# Reshaping a nanobody against a cyclophilin-like domain

Target, a cyclophilin-like domain-containing protein from Gammaproteobacteria: MTAQTKINIAIAGQNVHVALDDTPAARAFIAQLPLTLRFEDYGTTEKISYLPNKLTTEGEPPGYTPVTGDFSYYAPWGNIAVFLKDFSYSRGLVRLGHIESGLEVMNQKGEHEGIVTLLK

Starting binder, a 120-residue nanobody: QVQLVESGGGLVQPGGSLRLSCAASGFTISSYAMSWVRQAPGEGFEWVSSINRRGITADGDSAKGRFTTSRDDAKNTLYLQMSNLQPEDTGVYYCATTYRGNDLDDFGSWGQGTQVTVSS

The predicted pose of the binder on its target:
Amino acid sequence: MTAQTKINIAIAGQNVHVALDDTPAARAFIAQLPLTLRFEDYGTTEKISYLPNKLTTEGEPPGYTPVTGDFSYYAPWGNIAVFLKDFSYSRGLVRLGHIESGLEVMNQKGEHEGIVTLLK
Amino acid sequence: QVQLVESGGGLVQPGGSLRLSCAASGFTISSYAMSWVRQAPGEGFEWVSSINRRGITADGDSAKGRFTTSRDDAKNTLYLQMSNLQPEDTGVYYCATTYRGNDLDDFGSWGQGTQVTVSS
């Protein structure tokens, strides 16, 4: 069993730990790290951040139904989407992983700058 | 009263161009993603293009390389510049507010539509 890849998002001295799936899209995301990302509110359901380079989604399902804590990528706009609530089926949405701890850090209103790094 | 009004449609020869407008009143589009959708005679709705609050566009297959969606939030207006029009582009074109843009089930307010006819 291969150890699951994990990342940290550091926001104002607080940490968000994400366990990534072993998928082509998640590996493409890892290849861009480290990143400094600005997370902003999108409605009340999501925190989003636009990636500097789009991810490949070839081979991924056409969409999926996200749950609270999912760390996802919306391919049409090229943004990370962190789900603060469950949401309906979304075409173009690709799951990259799930937050293990620190969701409450993301669930603070306003824009937050996060430094995203691989955990060793 | 919330309203979206499309204009700029008409009769055009194959290869021609049109610029559609969608004027919003009763609300400001600056807080919304916006979409263009069309319906050909006897067909269902087809997603054409979407643009998010940051101006990032996503295009359906029919729009790629030929149509450009833009927004002017100061004028509260959405635009669709169409070029190299073909008979298959004939239909009624609608604008709408949306959450993501490429899922018709997530559309909010719709306009009344403007007719585009491409014919020799």

Residues are numbered sequentially along each chain, not by an antibody scheme. All structures and binding outcomes here were predicted by computer rather than measured.

The target site combined acidic E40 and E46, basic R91, and the rings of Y42, Y50, Y74, P76, W77 and F87. In the starting binder, CDR2 lay against target Y50 and W77, with its R53 and R54 paired with target E40. From CDR3, Y99 and R100 both engaged target E46, while N102 and D103 reached the backbone of target R91.

## I29D, N102F and D103E

With I29D, N102F and D103E, the binder was expected to bind more tightly. F102 traded hydrogen bonds to target Y74 and the R91 backbone for packing on P76 and W77, whose rings suit an aromatic partner. E103, one carbon longer than aspartate, replaced a hydrogen bond to the target R91 backbone with a salt bridge to its side chain. Position 29 made no lasting contact either way.

The new contacts plausibly outweighed the losses, which included binder R53's packing on target Y42 and binder R100's hydrogen bond to target S90. The three substitutions were carried forward together as the running best.

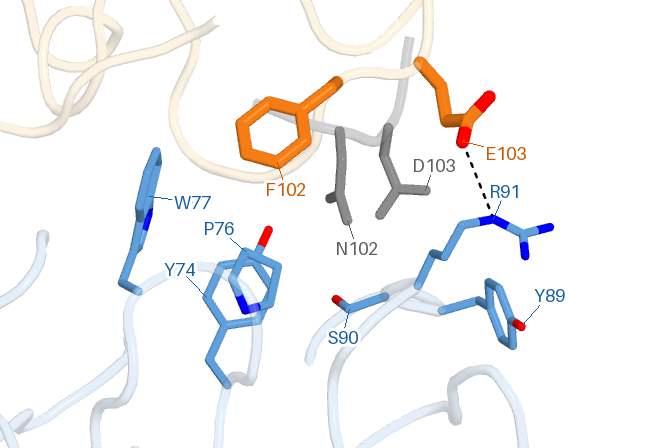
N102F and D103E near target Y74, P76, W77 and R91, with old side chains gray, new ones orange and target residues blue. Only one of the repeated predictions is pictured each time, with dashes for its possible hydrogen bonds; the discussion ignores those that don't recur across predictions.

## N52W, R100N and E103Y

N52W, R100N and E103Y greatly weakened predicted binding, leaving no reliable placement on the target. Binder N52 had hydrogen-bonded to target Y50 and packed on W77, while binder R100 and E103 had formed salt bridges with target E46 and R91. Neutral replacements cannot supply those charge pairs, and tryptophan may have been too bulky at 52.

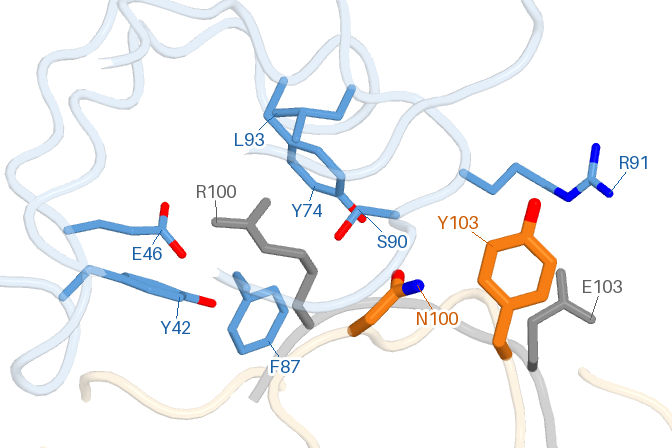
R100N and E103Y, laid onto the earlier design's pose, near target E46, Y74, F87 and R91.

## Y32R, Y99F and F102I

The combination of Y32R, Y99F and F102I hurt predicted binding. F99 still packed on target Y42 and F87 but, lacking a hydroxyl, lost hydrogen bonds to E46 and the Y42 backbone. I102 left target P76 and W77 for R91, and R32 only grazed target Y42 and G43. Either loss could explain the decline, despite a new backbone hydrogen bond from binder R100 to target Y74.

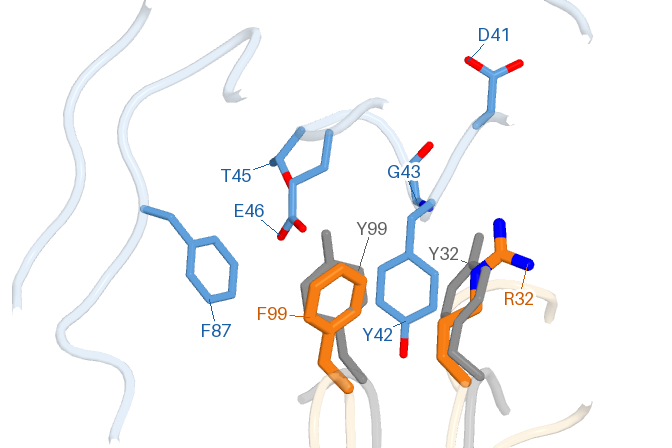
Y99F and Y32R near target Y42, G43, E46 and F87.

## S50R, N52D and R54K

Relative to the running best, S50R, N52D and R54K made a far poorer predicted binder, with no dependable pose. Binder N52 and R54 had both contacted target Y50, whereas binder S50 had no stable partner. Placing a charge at 52 and a long arginine at 50 may have disrupted the fit of CDR2 against the aromatic surface.

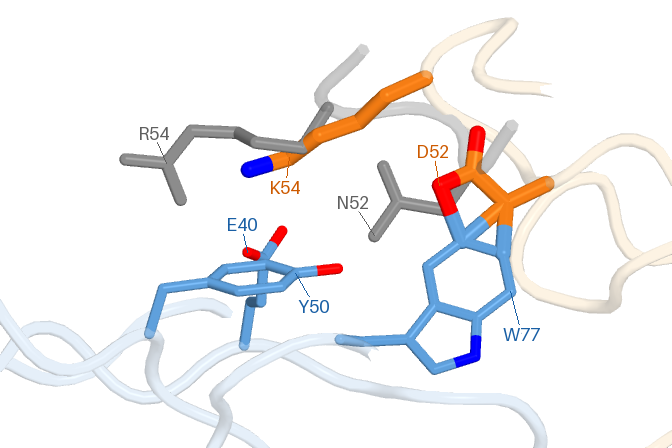
R54K and N52D near target E40, Y50 and W77.

## I51M, R100F and G101D

Against the running best, I51M, R100F and G101D came out far worse in the prediction. F100 packed on target Y74, W77, F87 and S90 but gave up the salt bridge to E46. D101 kept its backbone hydrogen bond to target Y74 and added contacts with W77, while position 51 stayed out of contact. Extra packing apparently could not compensate for removing a positive charge and adding a negative one near target E46.

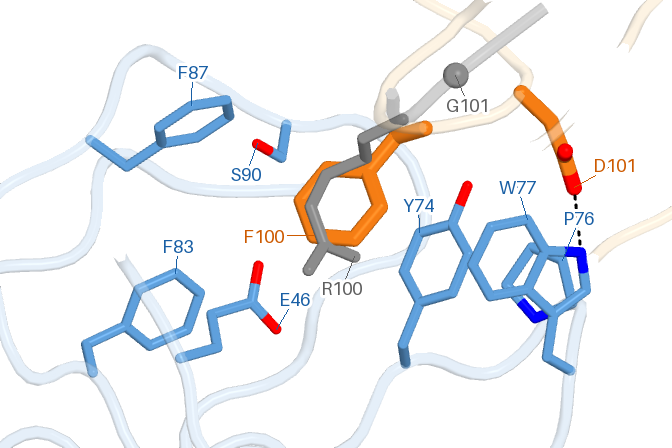
R100F and G101D near target E46, Y74, W77 and F87.

## A58N, Y99S and F102L

In the A58N, Y99S and F102L variant, predicted recognition of the target was much poorer. N58 gained packing on target W77 and a hydrogen bond to the P76 backbone. However, S99 retained only its backbone hydrogen bond to target Y42, and L102 packed on target P76 without reaching W77. Binder R54 also came close to the like-charged target R38. Removing both aromatic rings probably cost more than N58 offered.

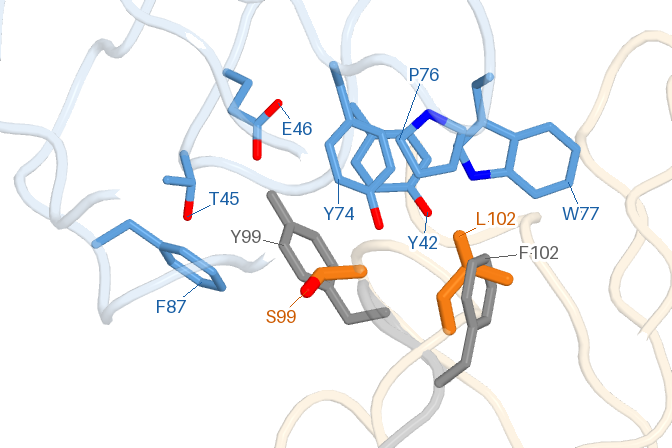
Y99S and F102L near target Y42, E46, P76, W77 and F87.

## I56P, R100S and G101S

With I56P, R100S and G101S, the binder was expected to bind far less tightly, and its position became uncertain. Binder I56 had packed on target Y50 and W77, and G101 had made a backbone hydrogen bond to target Y74. Proline and serine restrict the backbone more than the residues they replaced, and serine at 100 could not reproduce the salt bridge to target E46.

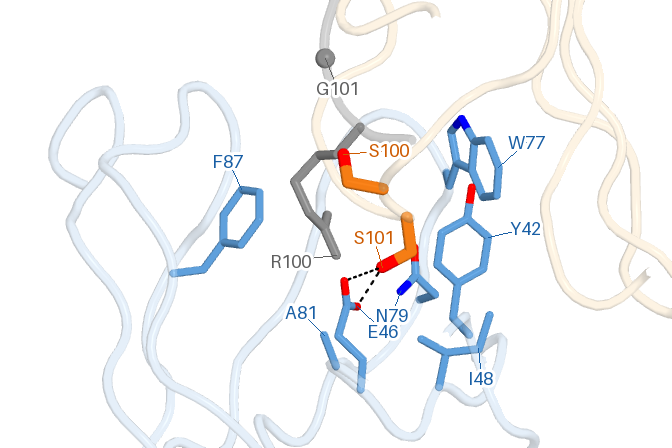
R100S and G101S near target Y42, E46, W77 and F87.

## N52Y and R100H

N52Y and R100H sharply weakened predicted binding, with no trustworthy pose. Histidine is shorter than arginine and mostly neutral, making it an unlikely replacement opposite target E46. Tyrosine may also have crowded target Y50 and W77, where the compact binder N52 had fitted.

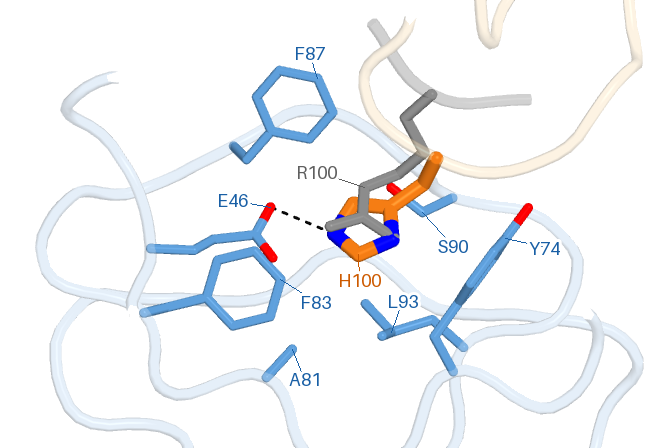
R100H near target E46, Y74, F87 and S90.

## Y32S and Y99Q

Y32S and Y99Q together hurt predicted binding. Q99 kept a backbone hydrogen bond and packing with target Y42, but lost F87 and the hydrogen bonds to E46 and the Y42 backbone. S32 lost only a faint contact with target Y42. The likelier cause was position 99, where a flexible polar group did not reproduce a hydroxyl held on a rigid ring.

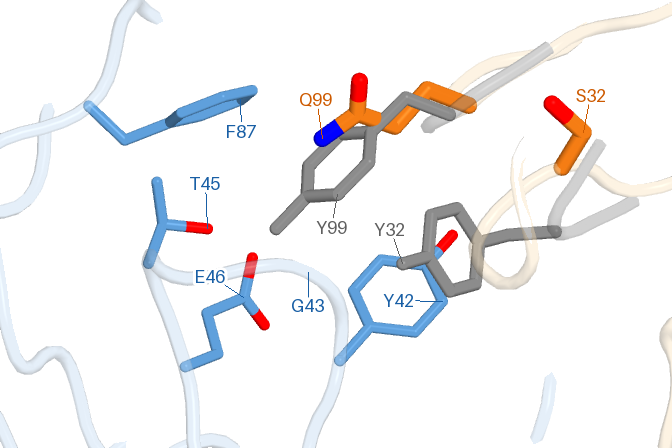
Y99Q and Y32S near target Y42, E46 and F87.

## S50G and L104V

Relative to the running best, S50G and L104V made a better predicted binder. G50 just brushed target W77, and position 104 had no persistent target contact before or after, so the contacts did not explain the gain. Both substitutions were carried forward.

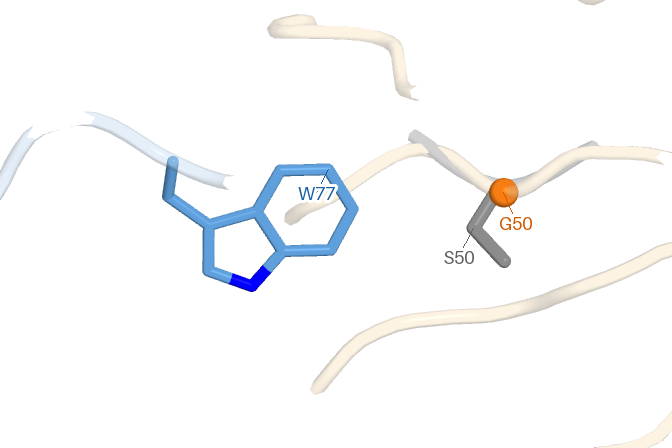
S50G near target W77.

## R53I, I56G and R100H

The prediction for R53I, I56G and R100H was far worse than for the running best, with no credible pose. The variant removed the arginines that had paired with target E40 and E46, along with the isoleucine covering target Y50 and W77. Damage to both CDR2 and CDR3 prevented assigning the loss to one position.

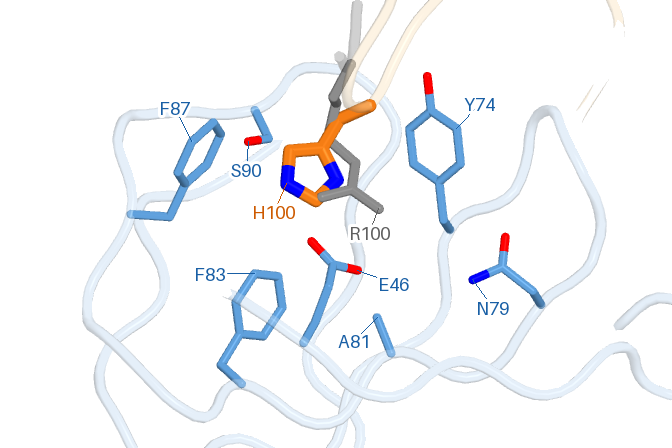
R100H near target E46, Y74, F83 and F87.

## G50S and R53S

In the G50S and R53S variant, predicted recognition was essentially intact. S53 only skimmed target Y50, giving up arginine's salt bridge to E40, hydrogen bond to the D41 backbone and packing on Y42. The restored binder S50 packed on target W77, while binder A33 lost that contact. R53 thus appeared dispensable here: a salt bridge may contribute little once the cost of shedding water is paid. The running best was unchanged.

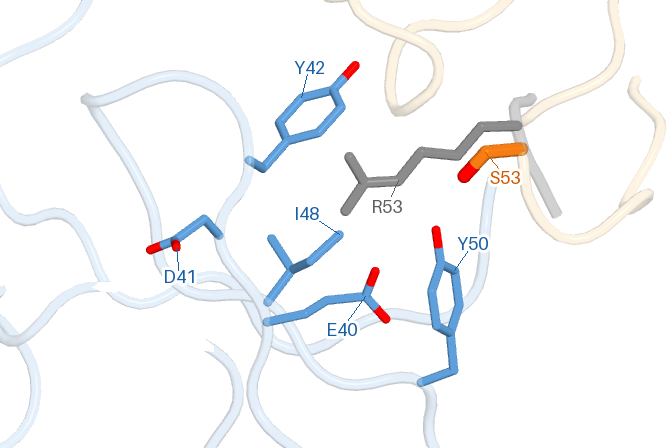
R53S near target E40, D41, Y42 and Y50.

## Y32E, G50S and R53S

With Y32E, G50S and R53S, the binder was expected to bind more tightly. Because the latter pair had been neutral alone, the comparison pointed to Y32E in this background. Yet E32, like the tyrosine, made only marginal contact with target Y42. S53 had no regular partner, and S50 lightly touched target W77. Neighboring binder S31 now packed on target Y42, so the benefit may have come indirectly through CDR1. This variant became the running best.

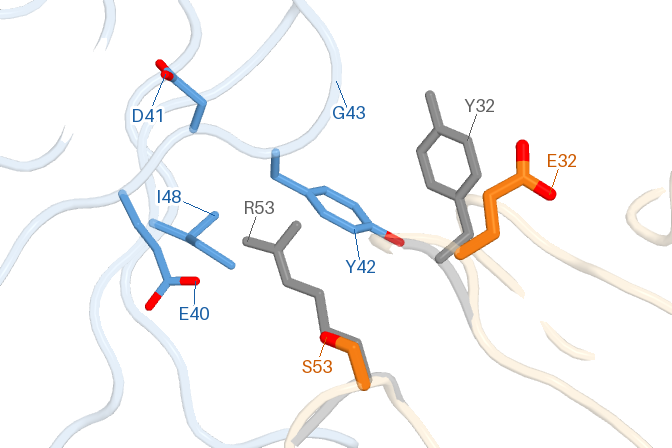
R53S and Y32E near target E40, D41, Y42 and G43.

## I51Y, G101I and F102Y

I51Y, G101I and F102Y weakened predicted binding. I101 kept the backbone hydrogen bond to target Y74 and packed on P76 and W77, while Y102 kept target P76 but exchanged W77 for R91. Y51 lost a slight contact with target W77. Binder R100 and E103 gained hydrogen bonds to target S90 and the R91 backbone, respectively, so the contacts offered no simple explanation. Replacing glycine may have strained the loop.

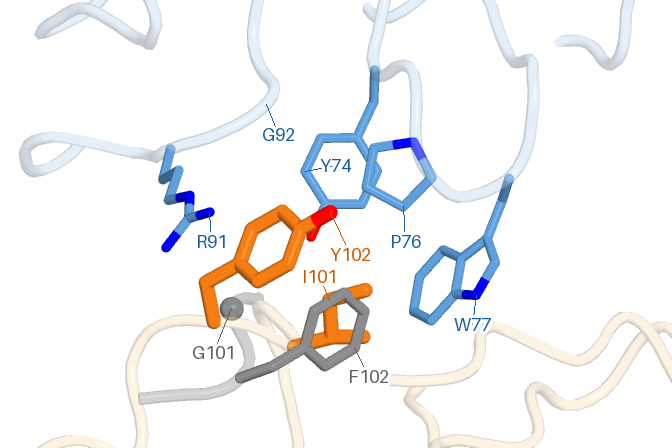
F102Y and G101I near target Y74, P76, W77 and R91.

## T57V and Y99F

The pairing of T57V and Y99F hurt predicted binding. Position 57 grazed target W77 with either side chain. F99 packed on target Y42, G43 and F87 but again lost the hydrogen bonds to E46 and the Y42 backbone. With so little change at 57, this strongly suggested that the tyrosine hydroxyl mattered.

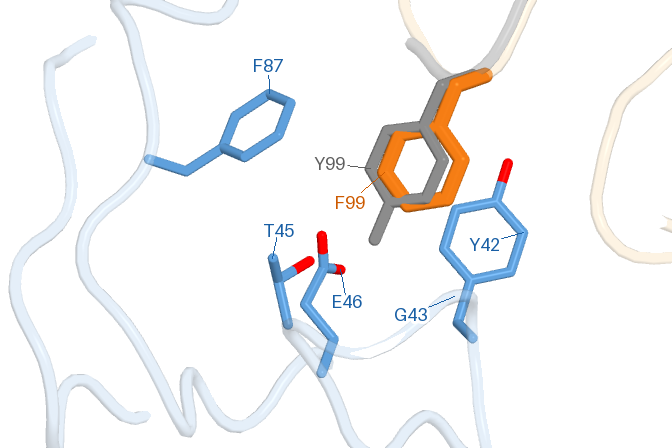
Y99F near target Y42, G43, E46 and F87.

## T98G, R100Y and E103R

Relative to the running best, T98G, R100Y and E103R made a much poorer predicted binder, which could not be placed with confidence. Y100 removed the charge facing target E46, and R103 put a positive charge where glutamate had paired with target R91. Binder T98 had scarcely contacted target Y42, though glycine there may have loosened CDR3.

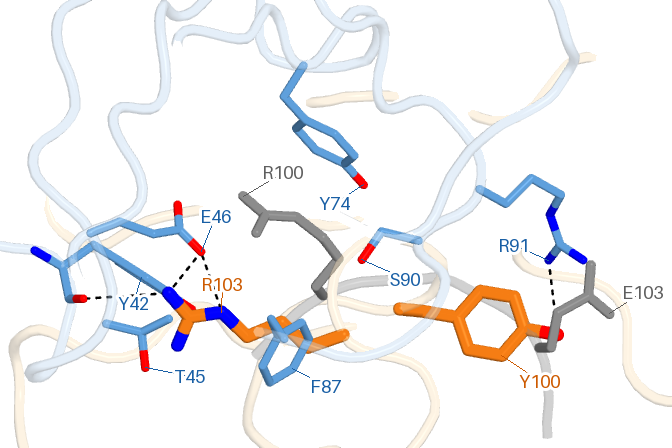
R100Y and E103R near target E46, Y74, F87 and R91.

## N52M, R100W and F102L

N52M, R100W and F102L fell far below the running best in predicted binding, and no convincing pose emerged. Methionine lacked the amide that had bonded to target Y50, tryptophan lacked the charge for target E46, and leucine offered no ring to target P76 and W77. Hydrophobic side chains apparently could not replace this specific chemistry.

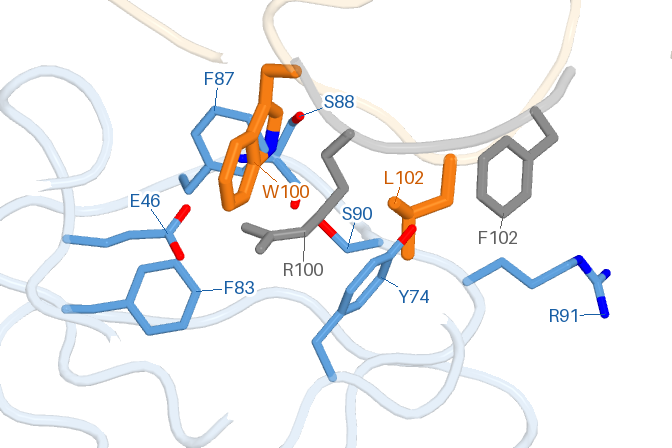
R100W and F102L, laid onto the earlier design's pose, near target E46, Y74, F87 and R91.

## The resulting design

The best design overall came from the Y32E, G50S and R53S variant: QVQLVESGGGLVQPGGSLRLSCAASGFTDSSEAMSWVRQAPGEGFEWVSSINSRGITADGDSAKGRFTTSRDDAKNTLYLQMSNLQPEDTGVYYCATTYRGFEVDDFGSWGQGTQVTVSS

It differed from the start by I29D, Y32E, R53S, N102F, D103E and L104V, with position 50 back at serine. It was predicted to bind far better than the starting nanobody, through a confidently modelled interface.

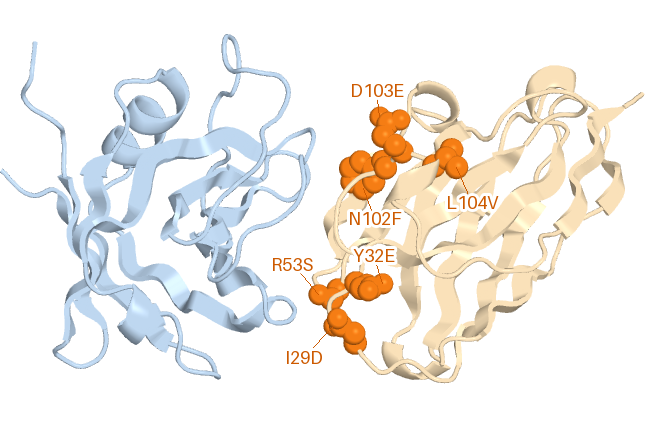
The whole final complex, with the target pale blue, the binder pale orange and side chains that differ from the start as orange spheres.

## What this target wants from a binder

The predictions favored a CDR3 that combined polar bonds with packing. Binder Y99 supplied a ring for target Y42 and F87 and a hydroxyl for E46. Binder R100 paired with target E46 while packing on Y74, F87 and S90, and every variant replacing it fared far worse, although none changed it alone. The favored loop continued with a flexible G101, an aromatic F102 on target P76 and W77, and an acidic E103 opposite target R91.

In CDR2, the predictions favored a compact, neutral, polar N52 and a hydrophobic I56 against target Y50 and W77. Binder R54 paired with target E40, despite lying near R38, while R53 could be spared. At the CDR1 edge, glutamate was favored at 32, for unclear reasons.

The predictions argued against removing the charge at binder position 100, losing the hydroxyl or ring at 99, adding bulk or charge at 52, or placing a positive residue opposite target R91. Because substitutions came in groups, these remain inferences, but extra packing repeatedly failed to rescue variants that lost the polar bonds to target E46.